User: The target is a MOSC domain-containing protein from Frankia.

Target sequence: MDRGGRLVGIYTTPDRGAAMRARSRVRVIEGLGLAGDRYAAGTGTYSARGGSGRAVTLIAREAVRAVVEDARVEFAEHETRRNLVTEGIDLPDLIGRAFRVGDVVLYGARLCPPCGYLERLLDRPGVWRALVERGGLRADVVRGGTLELGAAVVALPTA

Starting minibinder: MNLRLLKALKEMIRLFKEFVGLKPIIVKYEKEDGEERFRILFVDPDGDKYRAILSMKDGKIYLSFIEL

Modelled complex:
């Protein structure tokens, strides 16, 4: 049986240069991303390239904690600049799979680069691999809806 | 050029390619006021661009990485 996770954080920003804003709920727009977010700020056309990973970003709370512990610095979840923070699910396992967050369906495209991981000490050999592997997940929106904190995060069966 | 910084650059490029599909398009080396850095423009498989700055400051290595 697949273990499910839950949505523990929602962050958006209208501008690449602006701080991330915490949300308790957000409208998710098929093919675009989160309402009010920089990824959804362009034209409202559906992506012609499925699996692009341009709509939504996710990171596991466990991954943020692990980086903070390894680097011994304060590093808040909003500083990752990811849209969705999860707990209890292994995001790399969702690459190439559809998954639900509440009633919303996302498709895992690829790992995120370590964006938002700025100006941190990288002197330990294992930290490079941890940062790359723990950078989070880029996803497309397959089916929109409304996300709320506490929503279940569940992998959908593969075909 | 600092050898530790160069080694970190090579490892970063290898891992970013392997795990996230990034290709370096431009790699520039800079040394200013005792700080050494590499500035890298990456592109992913979908054409999205990222700027990395890998720097050596006071014997320590730092990464700044942003989506453009």
């Amino acid at each position: 049986m697949d273990r499910g996770g839950r949505l523990v954080g929602i962050y958006t920003t209208p501008d690449r240069g602006a701080a991330m804003r915490a949300r308790s709920r957000v409208r998710v727009i098929e093919g675009l991303g989160l309402a009010g977010d920089r990824y959804a700020a362009g034209t409202g056309t559906y992506s012609a390239r499925g699996g692009s990973g341009r709509a939504v970003t996710l990171i596991a709370r466990e991954a943020v904690r692990a980086v903070v512990e390894d680097a011994r610095v304060e590093f808040a979840e909003h500083e990752t600049r990811r849209n969705l923070v999860t707990e209890g699910i292994d995001l790399p396992d969702l690459i190439g799979r559809a998954f639900r967050v509440g009633d919303v369906v996302l498709y895992g495209a690829r790992l995120c680069p370590p964006c938002g991981y700025l100006e941190r000490l990288l002197d330990r050999p294992g930290v490079w691999r941890a940062l790359v592997e723990r950078g989070g997940l880029r996803a497309d929106v397959v089916r929109g809806g409304t996300l709320e904190l506490g929503a279940a995060v569940v992998a959908l069966p593969t075909a | 050029m600092n050898l530790r910084l160069l080694k970190a650059l090579k490892e970063m490029i290898r891992l970013f390619k392997e795990f996230v599909g990034l290709k370096p398009i431009i790699v520039k080396y800079e040394k200013e006021d005792g700080e050494e850095r590499f500035r890298i423009l990456f592109v992913d498989p979908d054409g999205d661009k990222y700027r990395a700055i890998l720097s050596m400051k006071d014997g320590k290595i730092y990464l700044s990485f942003i989506e453009l």

All structures and binding effects here are predicted from modelled interfaces, not measured.

What do D46T and L68V do to the binder?

Expert: Predicted affinity is essentially unchanged, so the starting design remains the parent sequence. That design has no reliable bound position to compare with. In the variant, loop residue Thr46 hydrogen bonds to target Arg54, while Val68 makes no lasting contact.

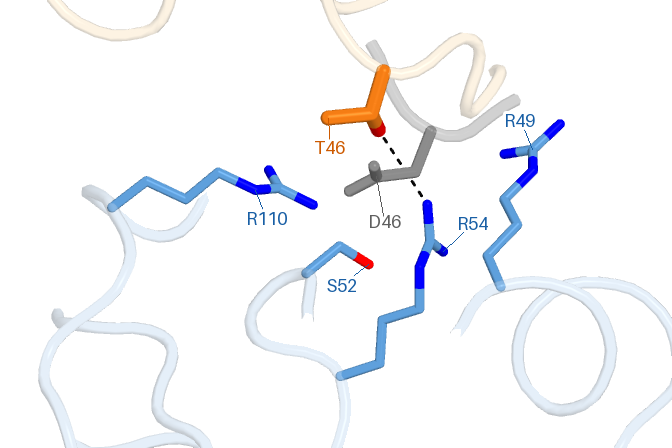
D46T near target Arg49, Ser52, Arg54 and Arg110, with the old side chain gray, the new one orange and target residues blue. Each close-up shows one of several predicted models, with close polar atoms joined by dashes; the discussion ignores those that don't recur across predictions.

User: What about F16L, D46Y and Y62W?

Expert: Again predicted affinity holds about level, and the parent sequence stays. Binder Leu16 meets target Pro114 and Val132, and Trp62 meets target Glu119. Binder Tyr46 rests against target Arg110 and forms a backbone hydrogen bond with Arg54. These contacts don't explain the lack of a gain.

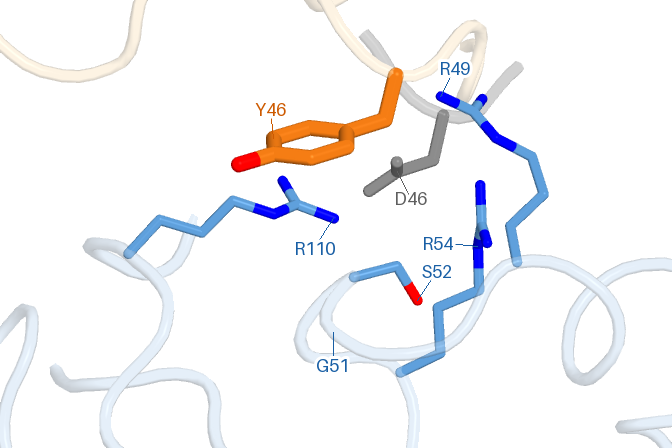
D46Y beside target Arg49, Ser52, Arg54 and Arg110.

User: And D46Y with V20H and F65M?

Expert: Predicted affinity increases, and this becomes the parent sequence. His20, in the binder's first helix, sits against target Leu111, Cys112 and Pro113 and hydrogen bonds to the Val132 backbone. Met65, on strand 4, lies over target Pro114 and Cys115 and pairs backbones with Gly116. Binder Tyr46 engages target Ser52, Arg54 and Arg110. A polar ring and a flexible nonpolar chain plausibly suit the target's proline-rich loop, though no mutation is isolated.

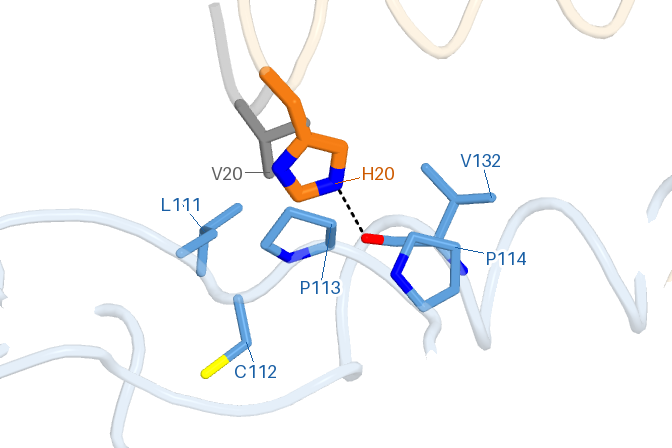
V20H among target Leu111, Cys112, Pro113, Pro114 and Val132.

User: How do L15H, D44E and Y62W fare?

Expert: They decrease predicted affinity, and the binder can no longer be placed reliably. In the parent sequence, Leu15 contacts target Arg129, Asp44 forms a salt bridge with target Arg110, and Tyr62 meets target Glu119 and Leu121. Disturbing any of these could be responsible.

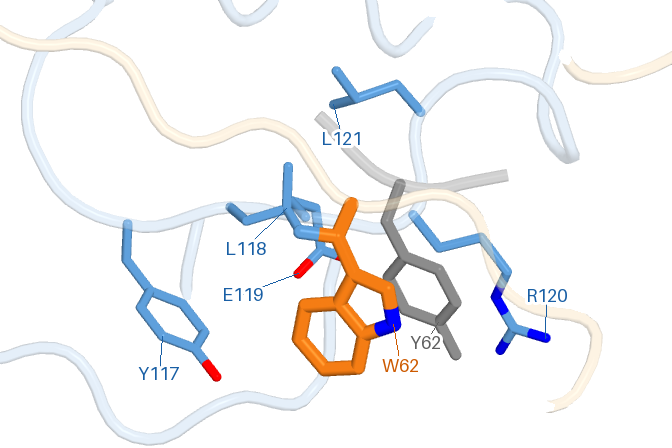
Y62W near target Leu118, Glu119, Arg120 and Leu121.

User: What happens with H20V, M65F and E67W?

Expert: Predicted affinity decreases, leaving no dependable binding position. Two mutations restore starting residues facing the proline-rich loop. The third removes binder Glu67, which forms salt bridges with target Arg16 and Arg138 and a hydrogen bond with Tyr39. Keeping binder Tyr46 does not make up for them.

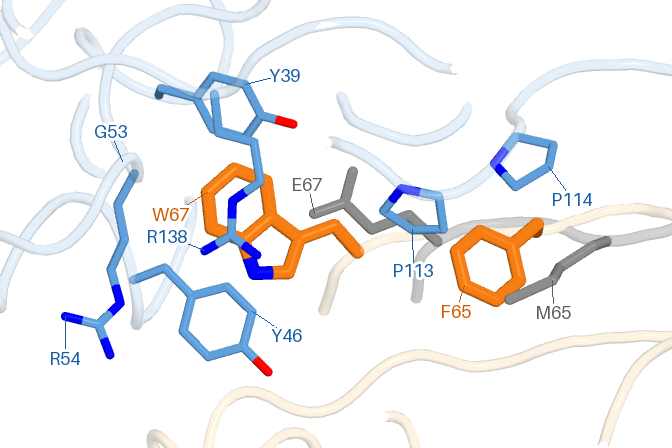
E67W and M65F with target Tyr39, Pro113, Pro114 and Arg138.

User: What about L15A, D48Q and S55N?

Expert: This variant decreases predicted affinity. Binder Asp48, on strand 3, forms salt bridges with target Arg54 and Arg110, which neutral Gln48 only grazes. Ala15 meets target Trp128 instead of Arg129, and Asn55 has no steady partner. The lost charge may outweigh new backbone hydrogen bonds to target Leu118 and Arg120.

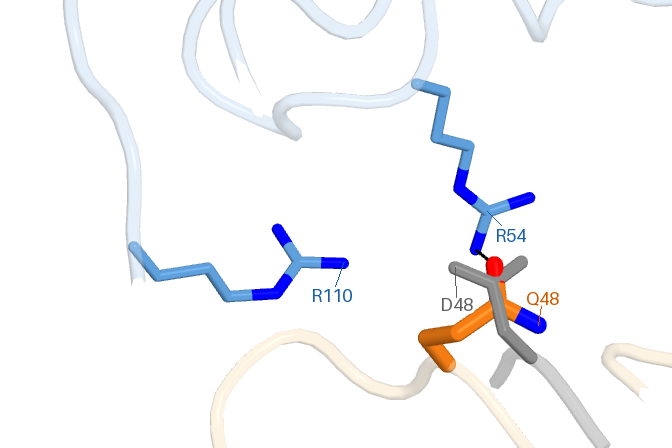
D48Q beside target Arg54 and Arg110.

User: Suppose the mutations are D44E, D48E and Y50E.

Expert: Predicted affinity decreases sharply, and the binder's placement becomes uncertain. Glutamate keeps the charge of binder Asp44 and Asp48, but its extra length may misalign their salt bridges to the target arginines. Y50E also puts a charge where a ring covered target Pro113 and Cys115. Either effect could dominate.

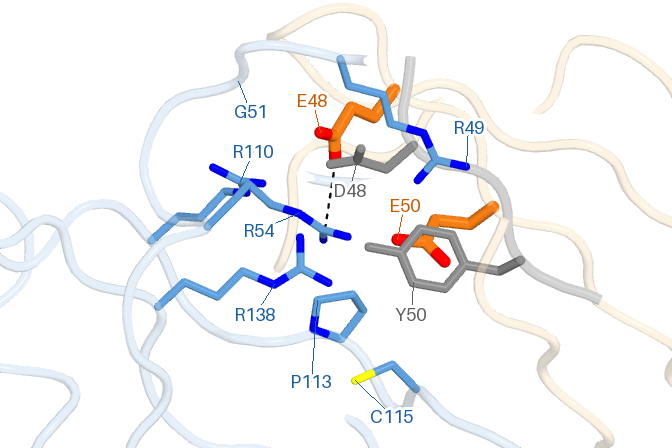
D48E and Y50E near target Arg54, Arg110, Pro113 and Cys115.

User: And F16W, D44G and Y62R?

Expert: There is a decrease in predicted affinity, with no settled binding position. Tryptophan may crowd the spot where binder Phe16 meets target Pro114 and Val132. Glycine cannot form the salt bridge to target Arg110, and Arg62 replaces a ring lying against target Glu119 and Leu121.

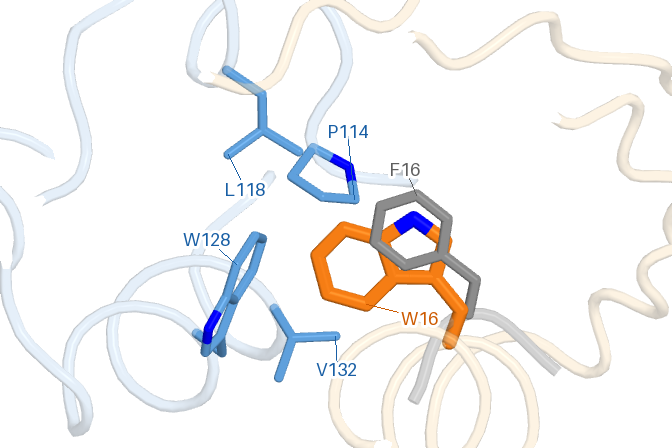
F16W among target Pro114, Leu118, Trp128 and Val132.

User: What do S64G and I66S do?

Expert: They increase predicted affinity, and both enter the parent sequence. On strand 4, Ser64 touched target Glu119 and Ile66 skimmed target Cys115 and Gly116; neither replacement holds a steady contact. Elsewhere, binder Phe16 reaches target Trp128 and binder Glu35 forms a salt bridge with target Arg120, although binder Lys57 also nears that positive charge. Smaller side chains may help indirectly by letting the binder settle differently.

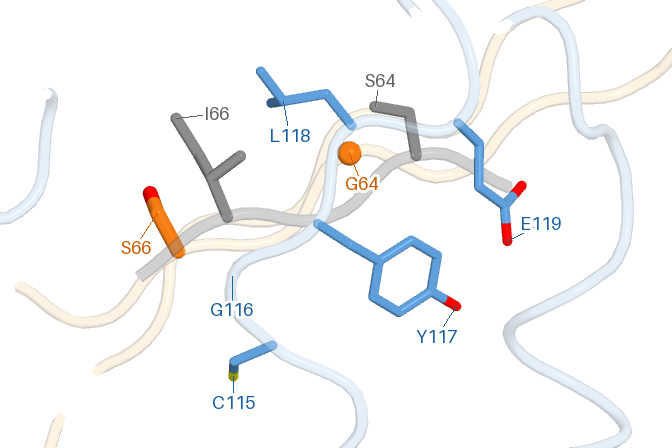
S64G and I66S beside target Cys115, Gly116, Leu118 and Glu119.

User: How about L15Q and R51E?

Expert: Predicted affinity decreases greatly. Binder Gln15 keeps leucine's contact with target Trp128 and adds Arg129, while position 51 has no lasting contact either way. Salt bridges to target Arg120 and Arg129 disappear and one to Asp123 appears. These exchanges don't clearly account for so large a drop.

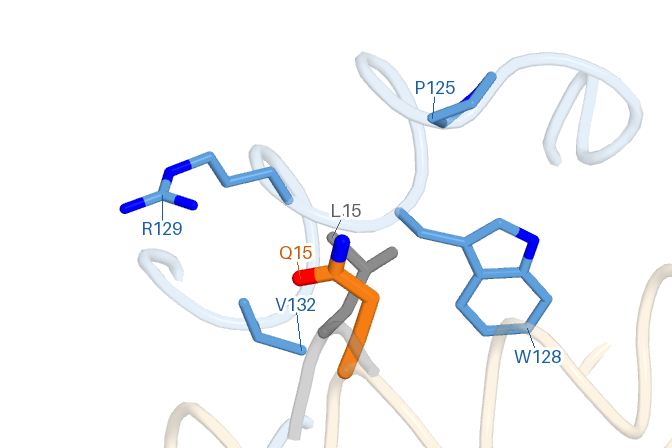
L15Q near target Pro125, Trp128, Arg129 and Val132.

User: What comes of F16L, Y62W and L63E?

Expert: A large increase in predicted affinity makes this the parent sequence. Binder Leu16 keeps target Pro114 and Trp128 but releases Val132. Trp62 lies against target Leu122 and Pro125, whereas tyrosine had mostly charged neighbors. Glu63 stays against target Trp128, without the former backbone hydrogen bond to Glu119. Binder Leu15, His20 and Arg51 gain contacts with target Arg129, Pro114 and Leu118, respectively.

A better nonpolar fit may contribute. However, F16L and Y62W brought no gain in an earlier variant, so Glu63 or the intervening mutations probably matter.

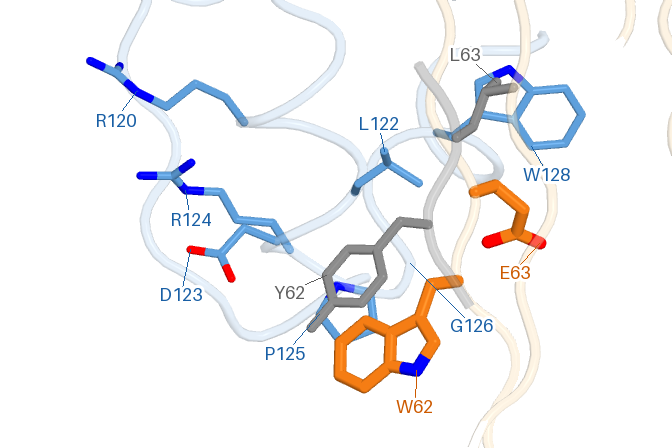
Y62W and L63E with target Leu122, Asp123, Pro125 and Trp128.

User: What about L16T, F19M and E63R?

Expert: Predicted affinity decreases steeply. In the binder helix, Thr16 loses target Pro114 and Met19 loses target Val132, suggesting poorer nonpolar coverage. Arg63 reverses the charge but still meets target Trp128, adding a backbone hydrogen bond with Glu119. Binder Arg51 and Ile53 both leave target Leu118.

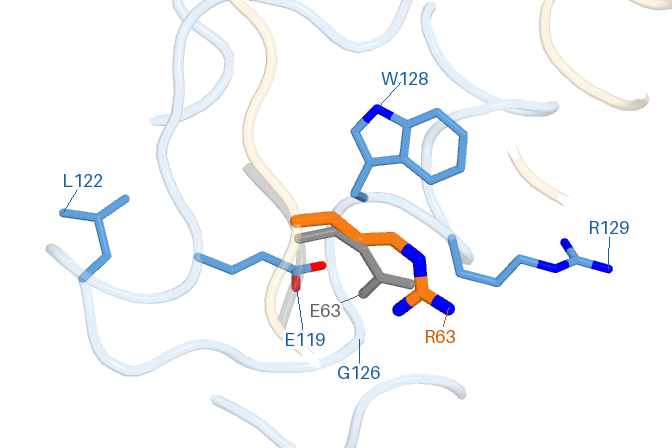
E63R near target Glu119, Leu122, Trp128 and Arg129.

User: And F19K, E63L and S66N?

Expert: These also greatly decrease predicted affinity. Binder Lys19 keeps target Val132 and Glu133, even forming a salt bridge with the latter, and Leu63 still touches target Trp128. But Asn66 gives up the contact that serine makes with target Leu118 in the current parent sequence, and binder Arg51 loses it too. An added salt bridge apparently cannot offset the other changes.

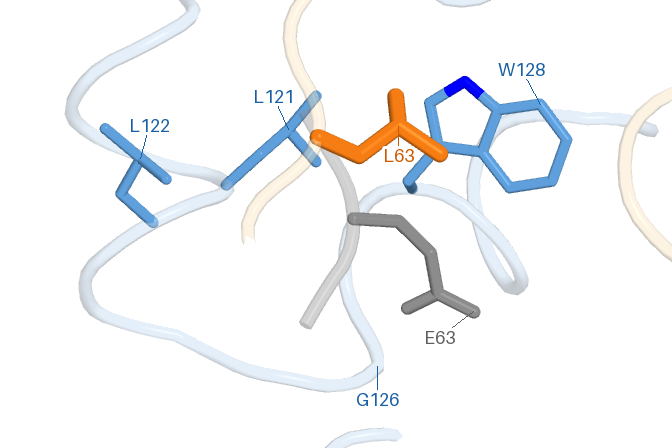
E63L beside target Leu121, Leu122, Gly126 and Trp128.

User: How does a variant with H20F, I53W and W62M do?

Expert: Its predicted affinity decreases. Binder Phe20 covers the proline-rich loop but cannot make histidine's hydrogen bond to the target Val132 backbone. Trp53 keeps target Leu118 and loses Leu122, while Met62 retains target Leu122 and Pro125 and adds Asp123. The missing hydrogen bond is one plausible cost.

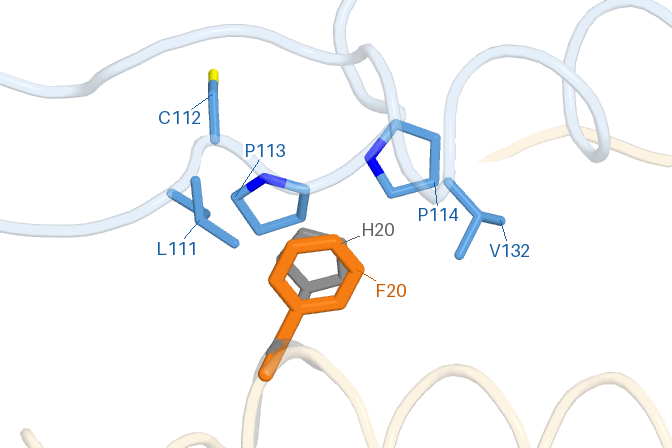
H20F among target Leu111, Cys112, Pro113, Pro114 and Val132.

User: What happens with L15I, L16F and E63L?

Expert: Predicted affinity decreases sharply, and the binder shifts on the target. Binder Ile15 trades target Arg129 for Trp128 and Val132, and Phe16 adds target Val132. Leu63 moves from target Trp128 to Leu122 and pairs backbones with target Glu119 and Arg120. Meanwhile, binder His20 loses target Pro114, and binder Arg51 and Ile53 lose target Leu118. The new contacts may come at the expense of a better overall fit.

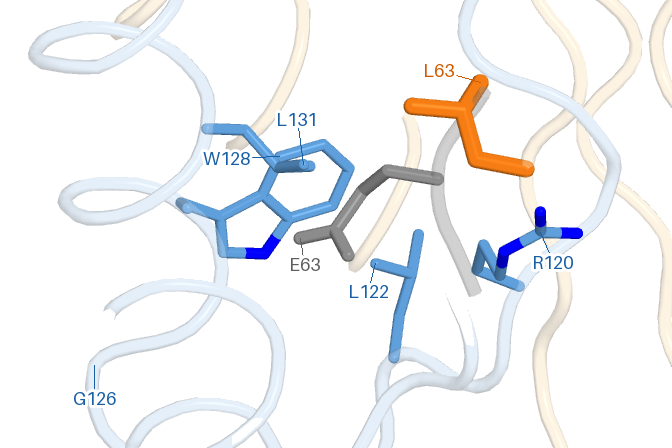
E63L near target Arg120, Leu122, Trp128 and Leu131.

User: What do M12Y and G47M do?

Expert: They cause a large decrease in predicted affinity. Binder Tyr12 contacts target Trp128 as methionine did, Met47 lacks glycine's faint contact with target Arg49, and binder Arg51 leaves target Leu118. The contacts explain little here; the rigid ring may fit poorly, or position 47 may need glycine's backbone freedom.

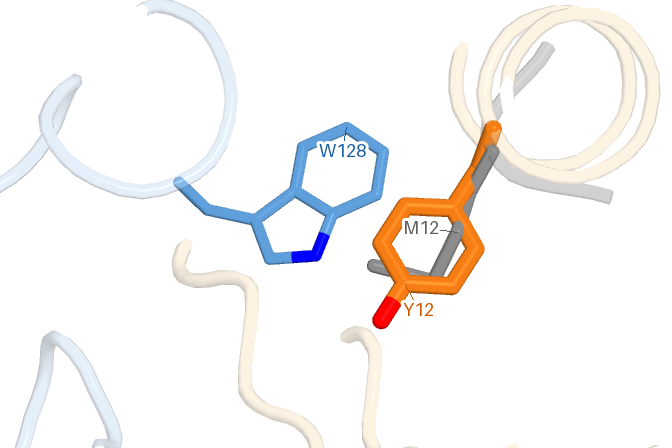
M12Y beside target Trp128.

User: What about Y50F, E63Q and E67D?

Expert: Together they decrease predicted affinity. Binder Phe50 still covers target Pro113 and Cys115, and Gln63 keeps target Trp128 while adding backbone hydrogen bonds with Glu119. The shorter Asp67 forms a salt bridge with target Arg16 but loses Tyr39, Cys115 and Arg138, the last of which now pairs with binder Asp48. Glutamate's reach at position 67 may matter, as may its charge at 63.

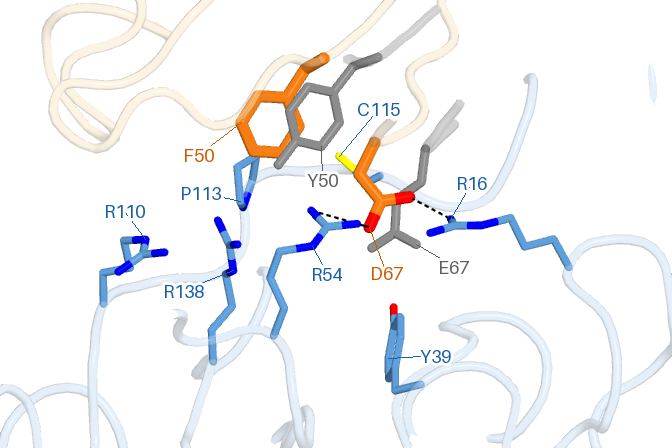
E67D and Y50F with target Arg16, Tyr39, Pro113, Cys115 and Arg138.

User: And Y46E with W62Y?

Expert: Predicted affinity decreases. Binder Glu46 only brushes target Ser52 and Arg110 and loses the backbone hydrogen bond to Arg54, so a complementary charge seems a poor substitute for the ring. Tyr62 meets target Asp123 instead of Leu122 and Pro125. Contacts with target Leu118 and Val132 also thin out, suggesting less nonpolar coverage.

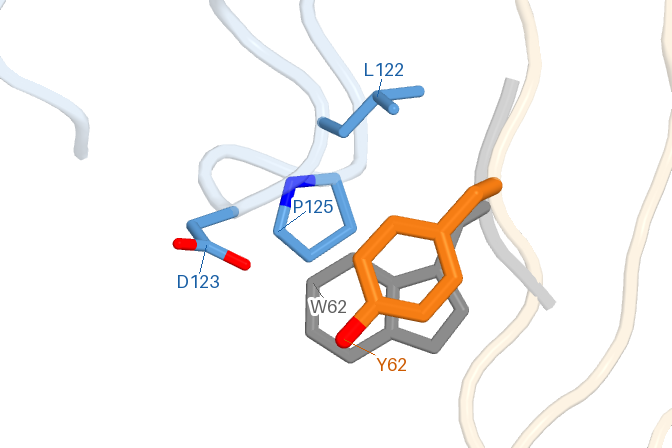
W62Y beside target Leu122, Asp123 and Pro125.

User: Which design is best overall, and what does this target want from a binder?

Expert: The best carries F16L, V20H, D46Y, Y62W, L63E, S64G, F65M and I66S. Its predicted affinity is far higher than the starting design's, and its interface is modelled with confidence.

Final sequence: MNLRLLKALKEMIRLLKEFHGLKPIIVKYEKEDGEERFRILFVDPYGDKYRAILSMKDGKIWEGMSEL

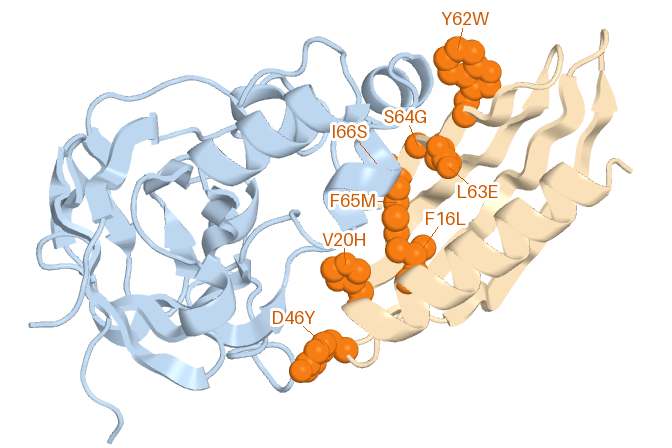
The whole final complex, with the target pale blue, the binder pale orange and side chains that differ from the start as orange spheres.

Because the mutations come in groups, each position's preference is an inference. On the binder helix, the predictions favor nonpolar Met12, Leu15, Leu16 and Phe19 against target Pro114, Trp128, Arg129 and Val132. They also favor His20, a ring that both covers the proline-rich loop and hydrogen bonds to the target Val132 backbone.

Facing target Arg49, Arg54 and Arg110, they favor the binder's short acids Asp44 and Asp48, with aromatic Tyr46 between them. The longer binder Glu67 reaches target Tyr39 and Arg138.

Along the binder strands, they favor Tyr50 and flexible Met65 over target Pro113 to Cys115, Ile53 and Trp62 across target Leu118, Leu122 and Pro125, Glu63 beside target Trp128, and small residues at binder positions 64 and 66.

The predictions disfavor variants that lengthen or neutralize the two aspartates, shorten Glu67, replace Glu63, add bulk at binder positions 12, 16, 47 or 53, or draw the binder away from target Leu118. An extra salt bridge or backbone hydrogen bond does not by itself signal higher predicted affinity.